Designing a minibinder for a HEPN domain-containing protein

The target is a HEPN domain-containing protein with this sequence: MKESEDAFAHGHLGNSVNRSYYAMFTAARALLALKEKDSSKHSGVIALFNQYIVKVGLLPREFSKFLRDAKRLRENSDYGDFVEITKEDAQVQLEDAKKFVEEAGKTLQKMIENPQ

The starting binder, our initial template, is: SRRAEALLDRFFSLADRSYNPDDPRPYARLFDALEAYLEAIEEAFREGRPPTDEEQDRLVEEVRRRAEQ

Modelled complex:
């Protein structure tokens, strides 16, 4: 019973990490779509986000770090018998995702008001 | 889980179908839905447990519903 609860909790931490990443990734793709940019690869989306959103000053540099760290944590979750996702890691990424989506939403409004 | 992945794939498919550079209103609804989704996940963590598969299904359905309004 207790061993099953531990396995259950670890599975849900991996799902939380994946969902937080997908939320940030979706927000990034939406902003890039307004710049008429897209990529079929996650690394391509992250590179375009840095180039067309962060480098031009629409969002702070830390948001590229949020995406890179979240992608790495999701990849570790998918492959890692030797990598555990802690509750703290999932919570930090969730906080990063909330900040990312909130600020990306504000940036969306600015981009609508000042199309380039 | 496989069910959770399938629901997330449907969520991303809805987001792709909302793409329209000439009408950004669906994007604003998508961002509102993403914020609500993340708040629900955070609430489950504050209660001392990650969300169950059933709770996640409901949250994804709510995101879809809000994005389609």
């Amino acid at each position: 019973m207790k061993e099953s609860e531990d396995a259950f909790a670890h599975g849900h931490l991996g799902n939380s990490v994946n969902r937080s990443y997908y939320a940030m990734f979706t927000a990034a793709r939406a902003l890039l779509a307004l710049k008429e940019k897209d990529s079929s690869k996650h690394s391509g989306v992250i590179a375009l986000f840095n180039q067309y959103i962060v480098k031009v000053g629409l969002l702070p540099r830390e948001f590229s770090k949020f995406l890179r760290d979240a992608k790495r944590l999701r990849e570790n979750s998918d492959y890692g018998d030797f990598v555990e996702i802690t509750k703290e890691d999932a919570q930090v990424q969730l906080e990063d995702a909330k900040k990312f989506v909130e600020e990306a939403g504000k940036t969306l409004q600015k981009m609508i008001e000042n199309p380039q | 889980s496989r069910r959770a992945e399938a629901l997330l794939d449907r969520f991303f498919s809805l987001a792709d179908r909302s793409y329209n550079p000439d009408d950004p209103r669906p994007y604003a609804r998508l961002f509102d839905a993403l914020e609500a989704y993340l708040e629900a996940i955070e609430e489950a963590f504050r209660e001392g447990r990650p969300p169950t598969d059933e709770e996640q299904d409901r949250l994804v359905e709510e995101v879809r519903r809000r994005a389609e309004q």

Every structure and binding outcome described here is computed rather than measured.

1. What does L38W do in the binder's second helix, where Leu38 lies against target Ala23, Leu94, Ala97, Lys98 and Val101? The mutant is predicted to bind worse. It cannot be placed reliably on the target, but a plausible reason is that tryptophan is too bulky for this largely nonpolar patch.

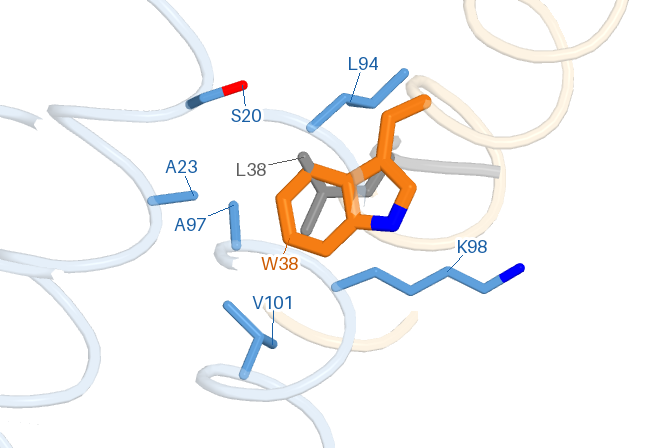
L38W, with the old side chain in gray, the new one in orange, and target residues including Ala23, Leu94 and Val101 in blue. Only one of the repeated predictions is pictured each time, with dashes for its possible hydrogen bonds; the text goes by what most predictions agree on, which may be fewer bonds.

2. How does L30H fare, given that the binder's Leu30, also in helix 2, rests on target Thr26? It ranks worse, and its position on the target is uncertain. Histidine's polar ring may be a poor substitute for leucine's nonpolar surface.

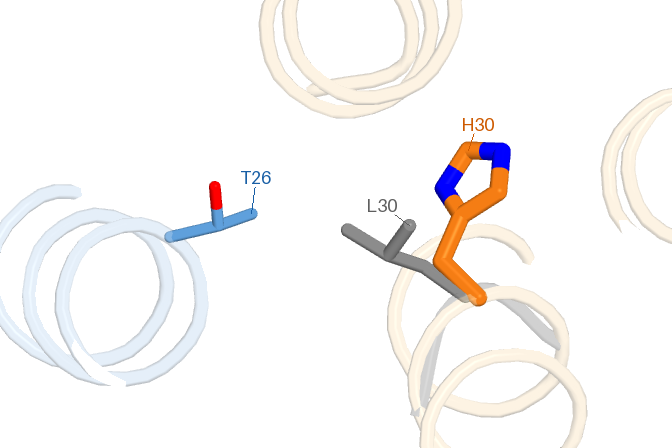
L30H beside target Thr26.

3. What if L38W, at the patch around target Ala23 and Val101, is paired with T52D, at a binder loop position with no steady target contact? This mutant is expected to be a weaker binder. There is no dependable structure to inspect, though the tryptophan may be explanation enough, since it also ranks worse alone.

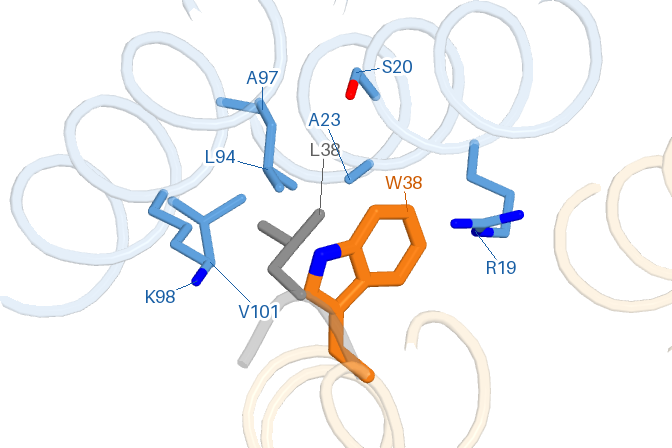
L38W among target Arg19, Ala23, Leu94, Lys98 and Val101.

4. What comes of Q56Y in helix 3, where the binder's Gln56 touches and hydrogen-bonds to target Arg19? The mutant is predicted to bind more tightly and becomes the template. Tyr56 keeps both interactions, and its flat ring may give the arginine a better surface to lie against. Elsewhere, binder Asp9 gains a hydrogen bond to target Tyr22, while binder Glu39 loses its salt bridge to target Lys98.

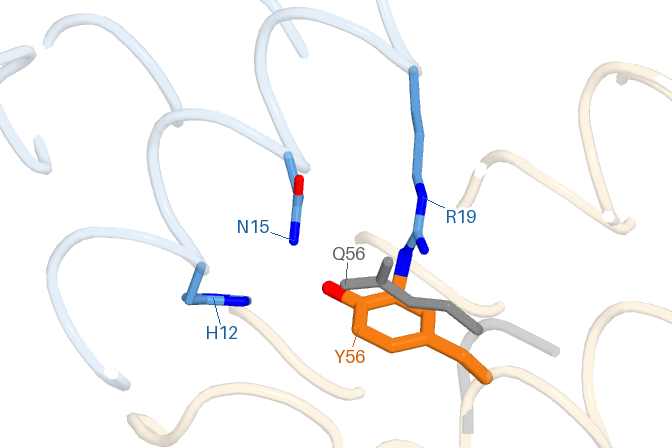
Q56Y with target His12, Asn15 and Arg19.

5. Binder Asp9, in helix 1, hydrogen-bonds to target Tyr22, as binder Tyr56 does to target Arg19, so what follows from D9L with Y56M? The pair is predicted to impair binding. Leu9 makes no lasting contact, and Met56 touches Arg19 without a hydrogen bond. The lost polar interactions or the missing ring could be responsible.

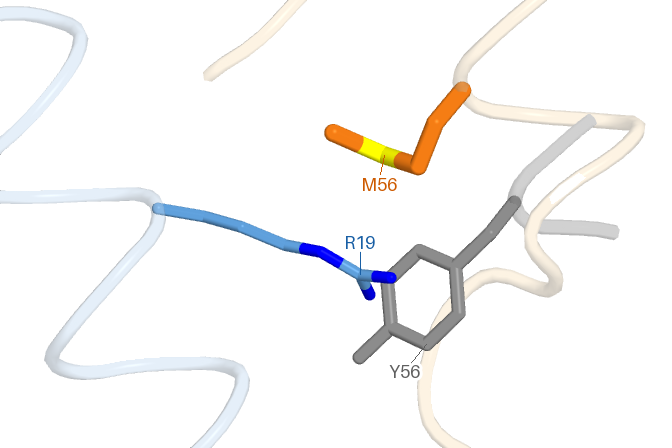
Y56M beside target Arg19, with the old binder overlaid on the new pose.

6. What about L7E, at a helix 1 position without steady contacts, together with Y27A, which trims a helix 2 tyrosine touching target Ala30, Leu34 and Leu108? The mutant ranks better, and both mutations enter the template. The binder shifts: Glu7 lies along target Arg19 and Tyr22 and forms a salt bridge with the arginine, Ala27 still reaches Leu108, and binder Asp16 pairs with target Arg29. The charge pairing, the smaller side chain or both may help.

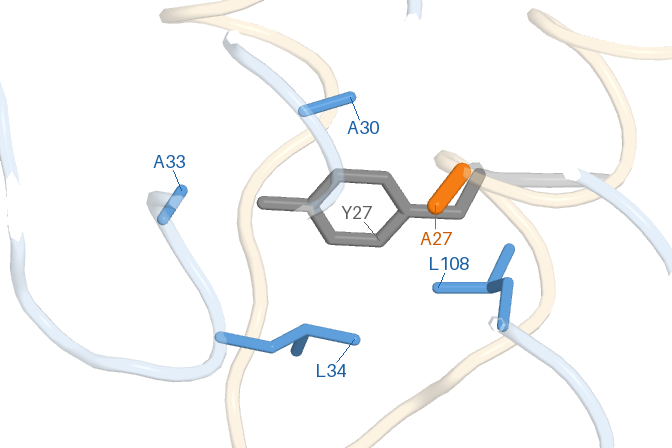
Y27A facing target Ala30, Ala33, Leu34 and Leu108.

7. How do P24V and Y37D affect helix 2, where binder Pro24 meets target Ile112 and binder Tyr37 meets target Arg19? The mutant is predicted to bind far more weakly, with no trustworthy placement on the target. Aspartate might seem a natural partner for arginine, but it gives up the ring's broad surface. Replacing proline could also disturb the start of the helix.

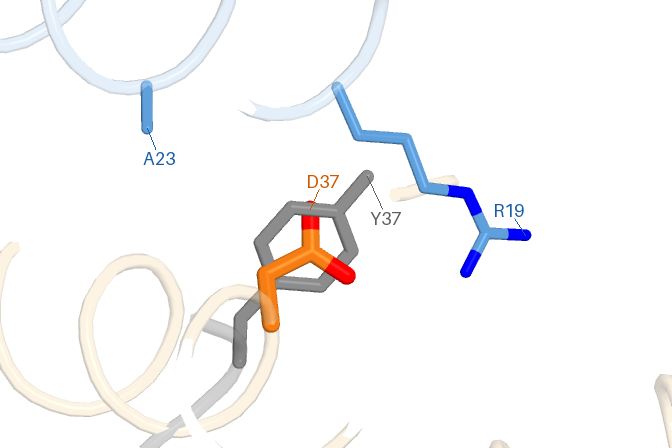
Y37D near target Arg19 and Ala23.

8. What happens with F31L, where the binder's Phe31 reaches from helix 2 to target Ala27, Ala30, Leu31, Ala104, Gly105 and Leu108? This mutant is expected to be a far stronger binder and takes over as the template. The new leucine keeps the contacts with the alanines and Leu108, and binder Phe11 now reaches target Thr26. Leucine probably fits between the target helices more comfortably than a rigid ring, letting the rest of the binder settle.

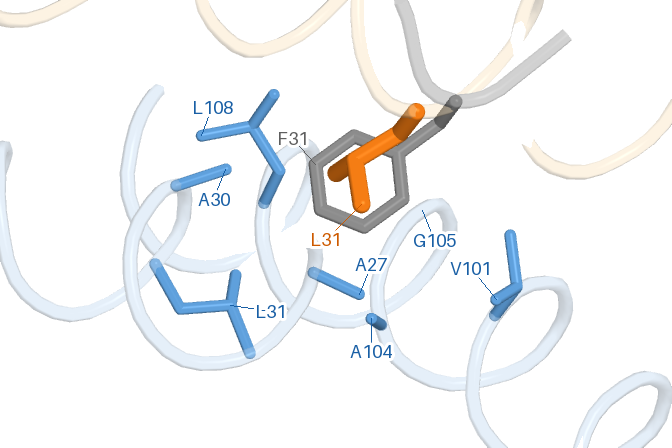
F31L among target Ala27, Ala30, Ala104 and Leu108.

9. With binder Tyr56 now resting on target Asn15 and Arg19, what does Y56R do? It ranks worse. Arg56 still touches Arg19, but this brings positive charges together, and repulsion is a likely cost.

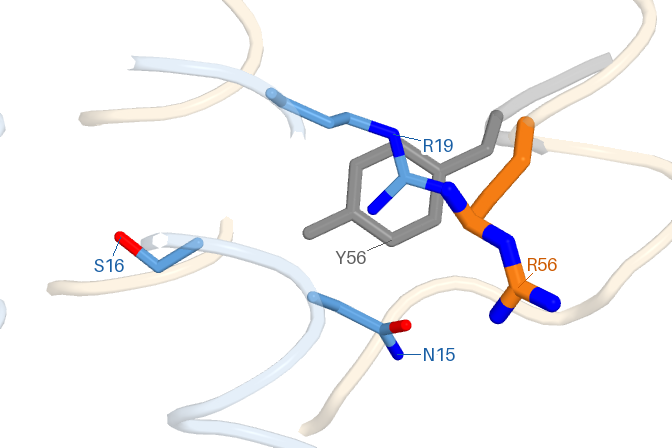
Y56R with target Asn15, Ser16 and Arg19.

10. Does Y19F matter, when it removes just the hydroxyl from a binder loop tyrosine lying on target Ala33? The mutation is predicted to impair binding. Phe19 keeps that contact, so the local packing offers no clear explanation, although binder Phe12 and Ala27 lose touch with target Ser40 and Ala30, respectively.

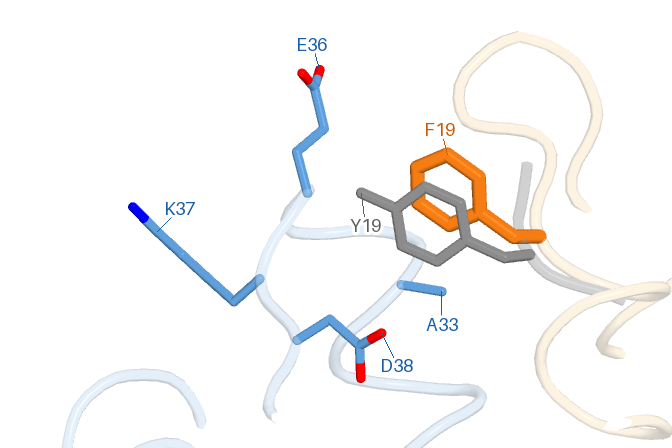
Y19F near target Ala33, Glu36, Lys37 and Asp38.

11. What do A4E and F12K bring to helix 1, where binder Ala4 has a backbone hydrogen bond with target Tyr22, and binder Phe12 has one with target Arg29 while touching it, Phe25 and Ser40? The mutant is predicted to bind better, and both mutations are carried forward. The backbone bonds persist, and Glu4 adds a hydrogen bond to target Asn18, despite sitting near the negative target Asp78. Lys12 loses the ring's packing. The added bond may help, but neither mutation is tested alone.

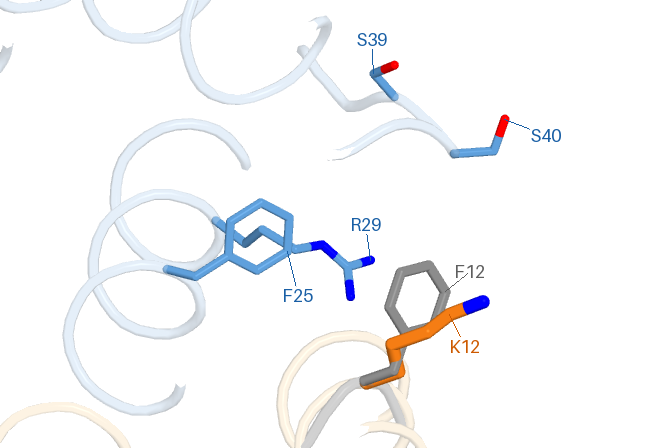
F12K with target Phe25, Arg29, Ser39 and Ser40.

12. How does E4K, replacing the glutamate bonded to target Asn18 and Tyr22, fare alongside Y19T, replacing the tyrosine on target Ala33? Together they are expected to make a weaker binder. Lys4 forms a salt bridge with target Asp78 but gives up the hydrogen bonds, and Thr19 touches target Ala30 and Ala33. Binder Lys12 also loses its backbone bond with target Arg29. These losses, or the tyrosine's removal, may outweigh the new charge pair.

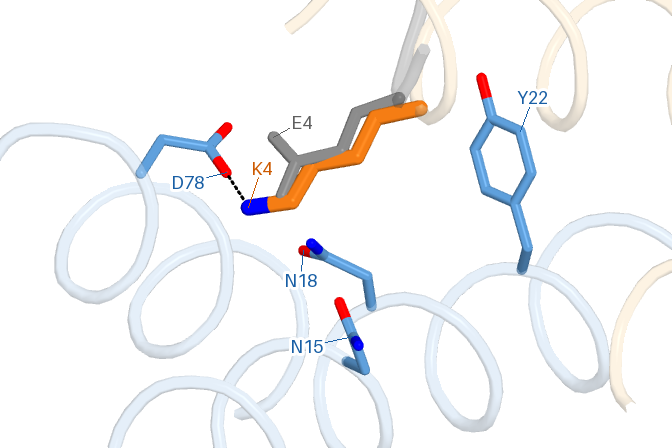
E4K near target Asn18, Tyr22 and Asp78.

13. What is the effect of L8F with A28S, where binder Leu8 in helix 1 contacts target Tyr22 and His42, and binder Ala28 in helix 2 grazes target Leu108? The mutant ranks about the same, so the template stays. Phe8 additionally reaches target Phe25, while Ser28 remains at the fringe. Extra contact evidently need not bring a net gain.

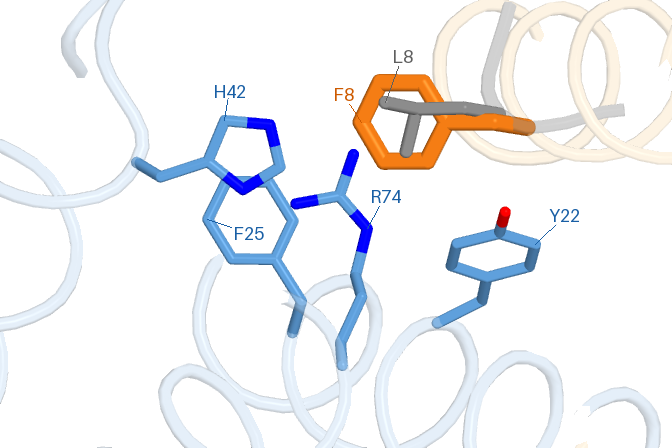
L8F among target Tyr22, Phe25, His42 and Arg74.

14. And if that same leucine takes L8Y, while E42Y replaces a helix 2 glutamate that touches target Leu94 and forms a salt bridge with target Lys98? Predicted binding is essentially unchanged, and neither mutation is kept. Tyr8 adds target Phe25 to its neighbors, and Tyr42 lies on Leu94 and Lys98 without the salt bridge. That charge pair may be dispensable, or its loss may be offset.

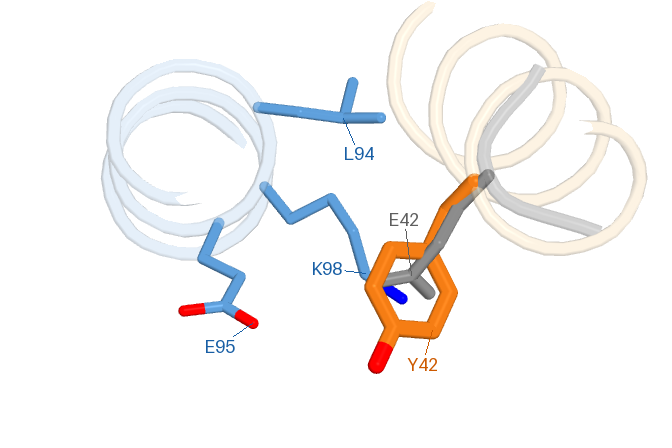
E42Y with target Leu94, Glu95 and Lys98.

15. Where do N20W and E35R lead, given that binder loop residue Asn20 skims target Ala33 and Leu34, and binder Glu35 in helix 2 sits against the like-charged target Glu102? The mutant ranks far worse. Arg35 forms no salt bridge and only brushes target Val101, while Trp20 hardly reaches Leu34. Binder Ala27 and Leu31 both lose contact with target Ala30, suggesting that helix 2 sits less snugly.

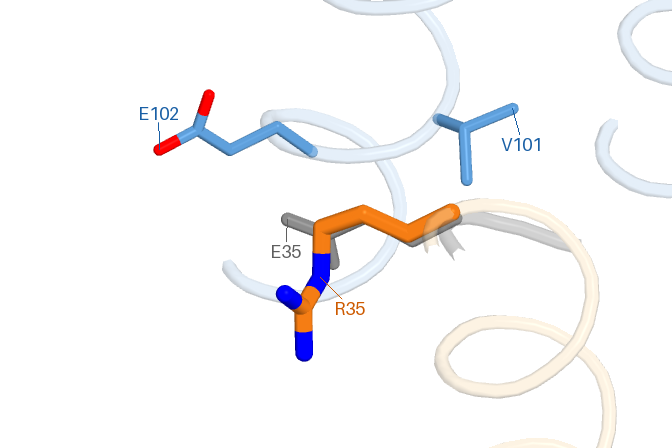
E35R beside target Val101 and Glu102.

16. What results from L8Q and P50I, replacing the binder's leucine on target Tyr22 and His42 and its loop proline on target His12? The mutant is predicted to bind about as well, leaving the template unchanged. Gln8 hydrogen-bonds to Tyr22 but leaves His42, and Ile50 touches target Leu13 as well as His12. Gains and losses may roughly cancel.

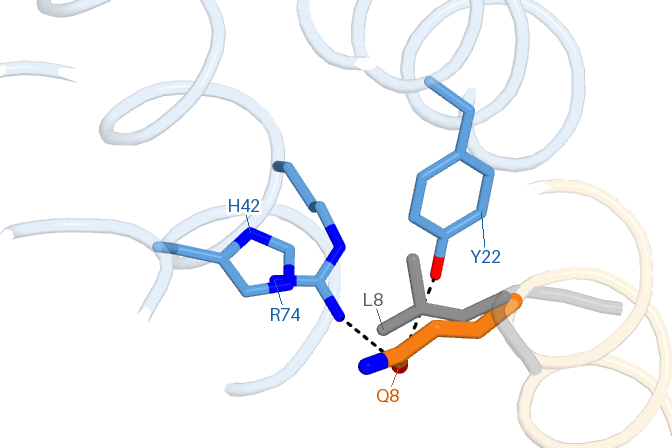
L8Q with target Tyr22, His42 and Arg74.

The best design overall is mutant 11, which carries A4E, L7E, F12K, Y27A, F31L and Q56Y. It ranks far better than the start, and its interface is predicted with confidence. Its sequence is: SRREEAELDRFKSLADRSYNPDDPRPAARLLDALEAYLEAIEEAFREGRPPTDEEYDRLVEEVRRRAEQ

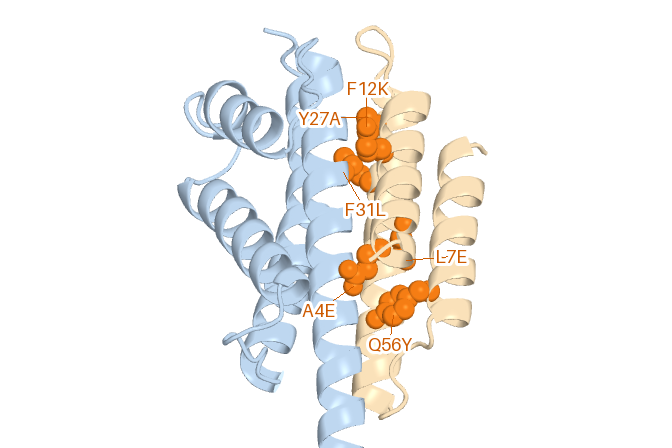
The final complex, with the target in pale blue, the binder in pale orange and side chains that differ from the start as orange spheres.

So what does this target want? The predictions favor moderately sized nonpolar side chains along binder helix 2: Leu30 on target Thr26, Leu31 against the target's alanines and Leu108, and Leu34 and Leu38 near target Ala23 and Val101. Leucine in place of phenylalanine at 31 gives the clearest gain from a single mutation, while tryptophan at 38 and histidine at 30 are disfavored.

Around target Arg19, the predictions favor binder tyrosines at 37 and 56 with glutamate at 7, although only Tyr56 is tested alone. They also prefer tyrosine to phenylalanine at binder position 19. Binder Glu4, Lys12 and Ala27 are supported only as members of pairs, and position 8 appears to tolerate leucine, aromatic rings or glutamine.

The predictions argue against arginine at 56, and strongly against the pairs P24V with Y37D and N20W with E35R. They also caution against matching a nearby target charge at the expense of existing packing or hydrogen bonds.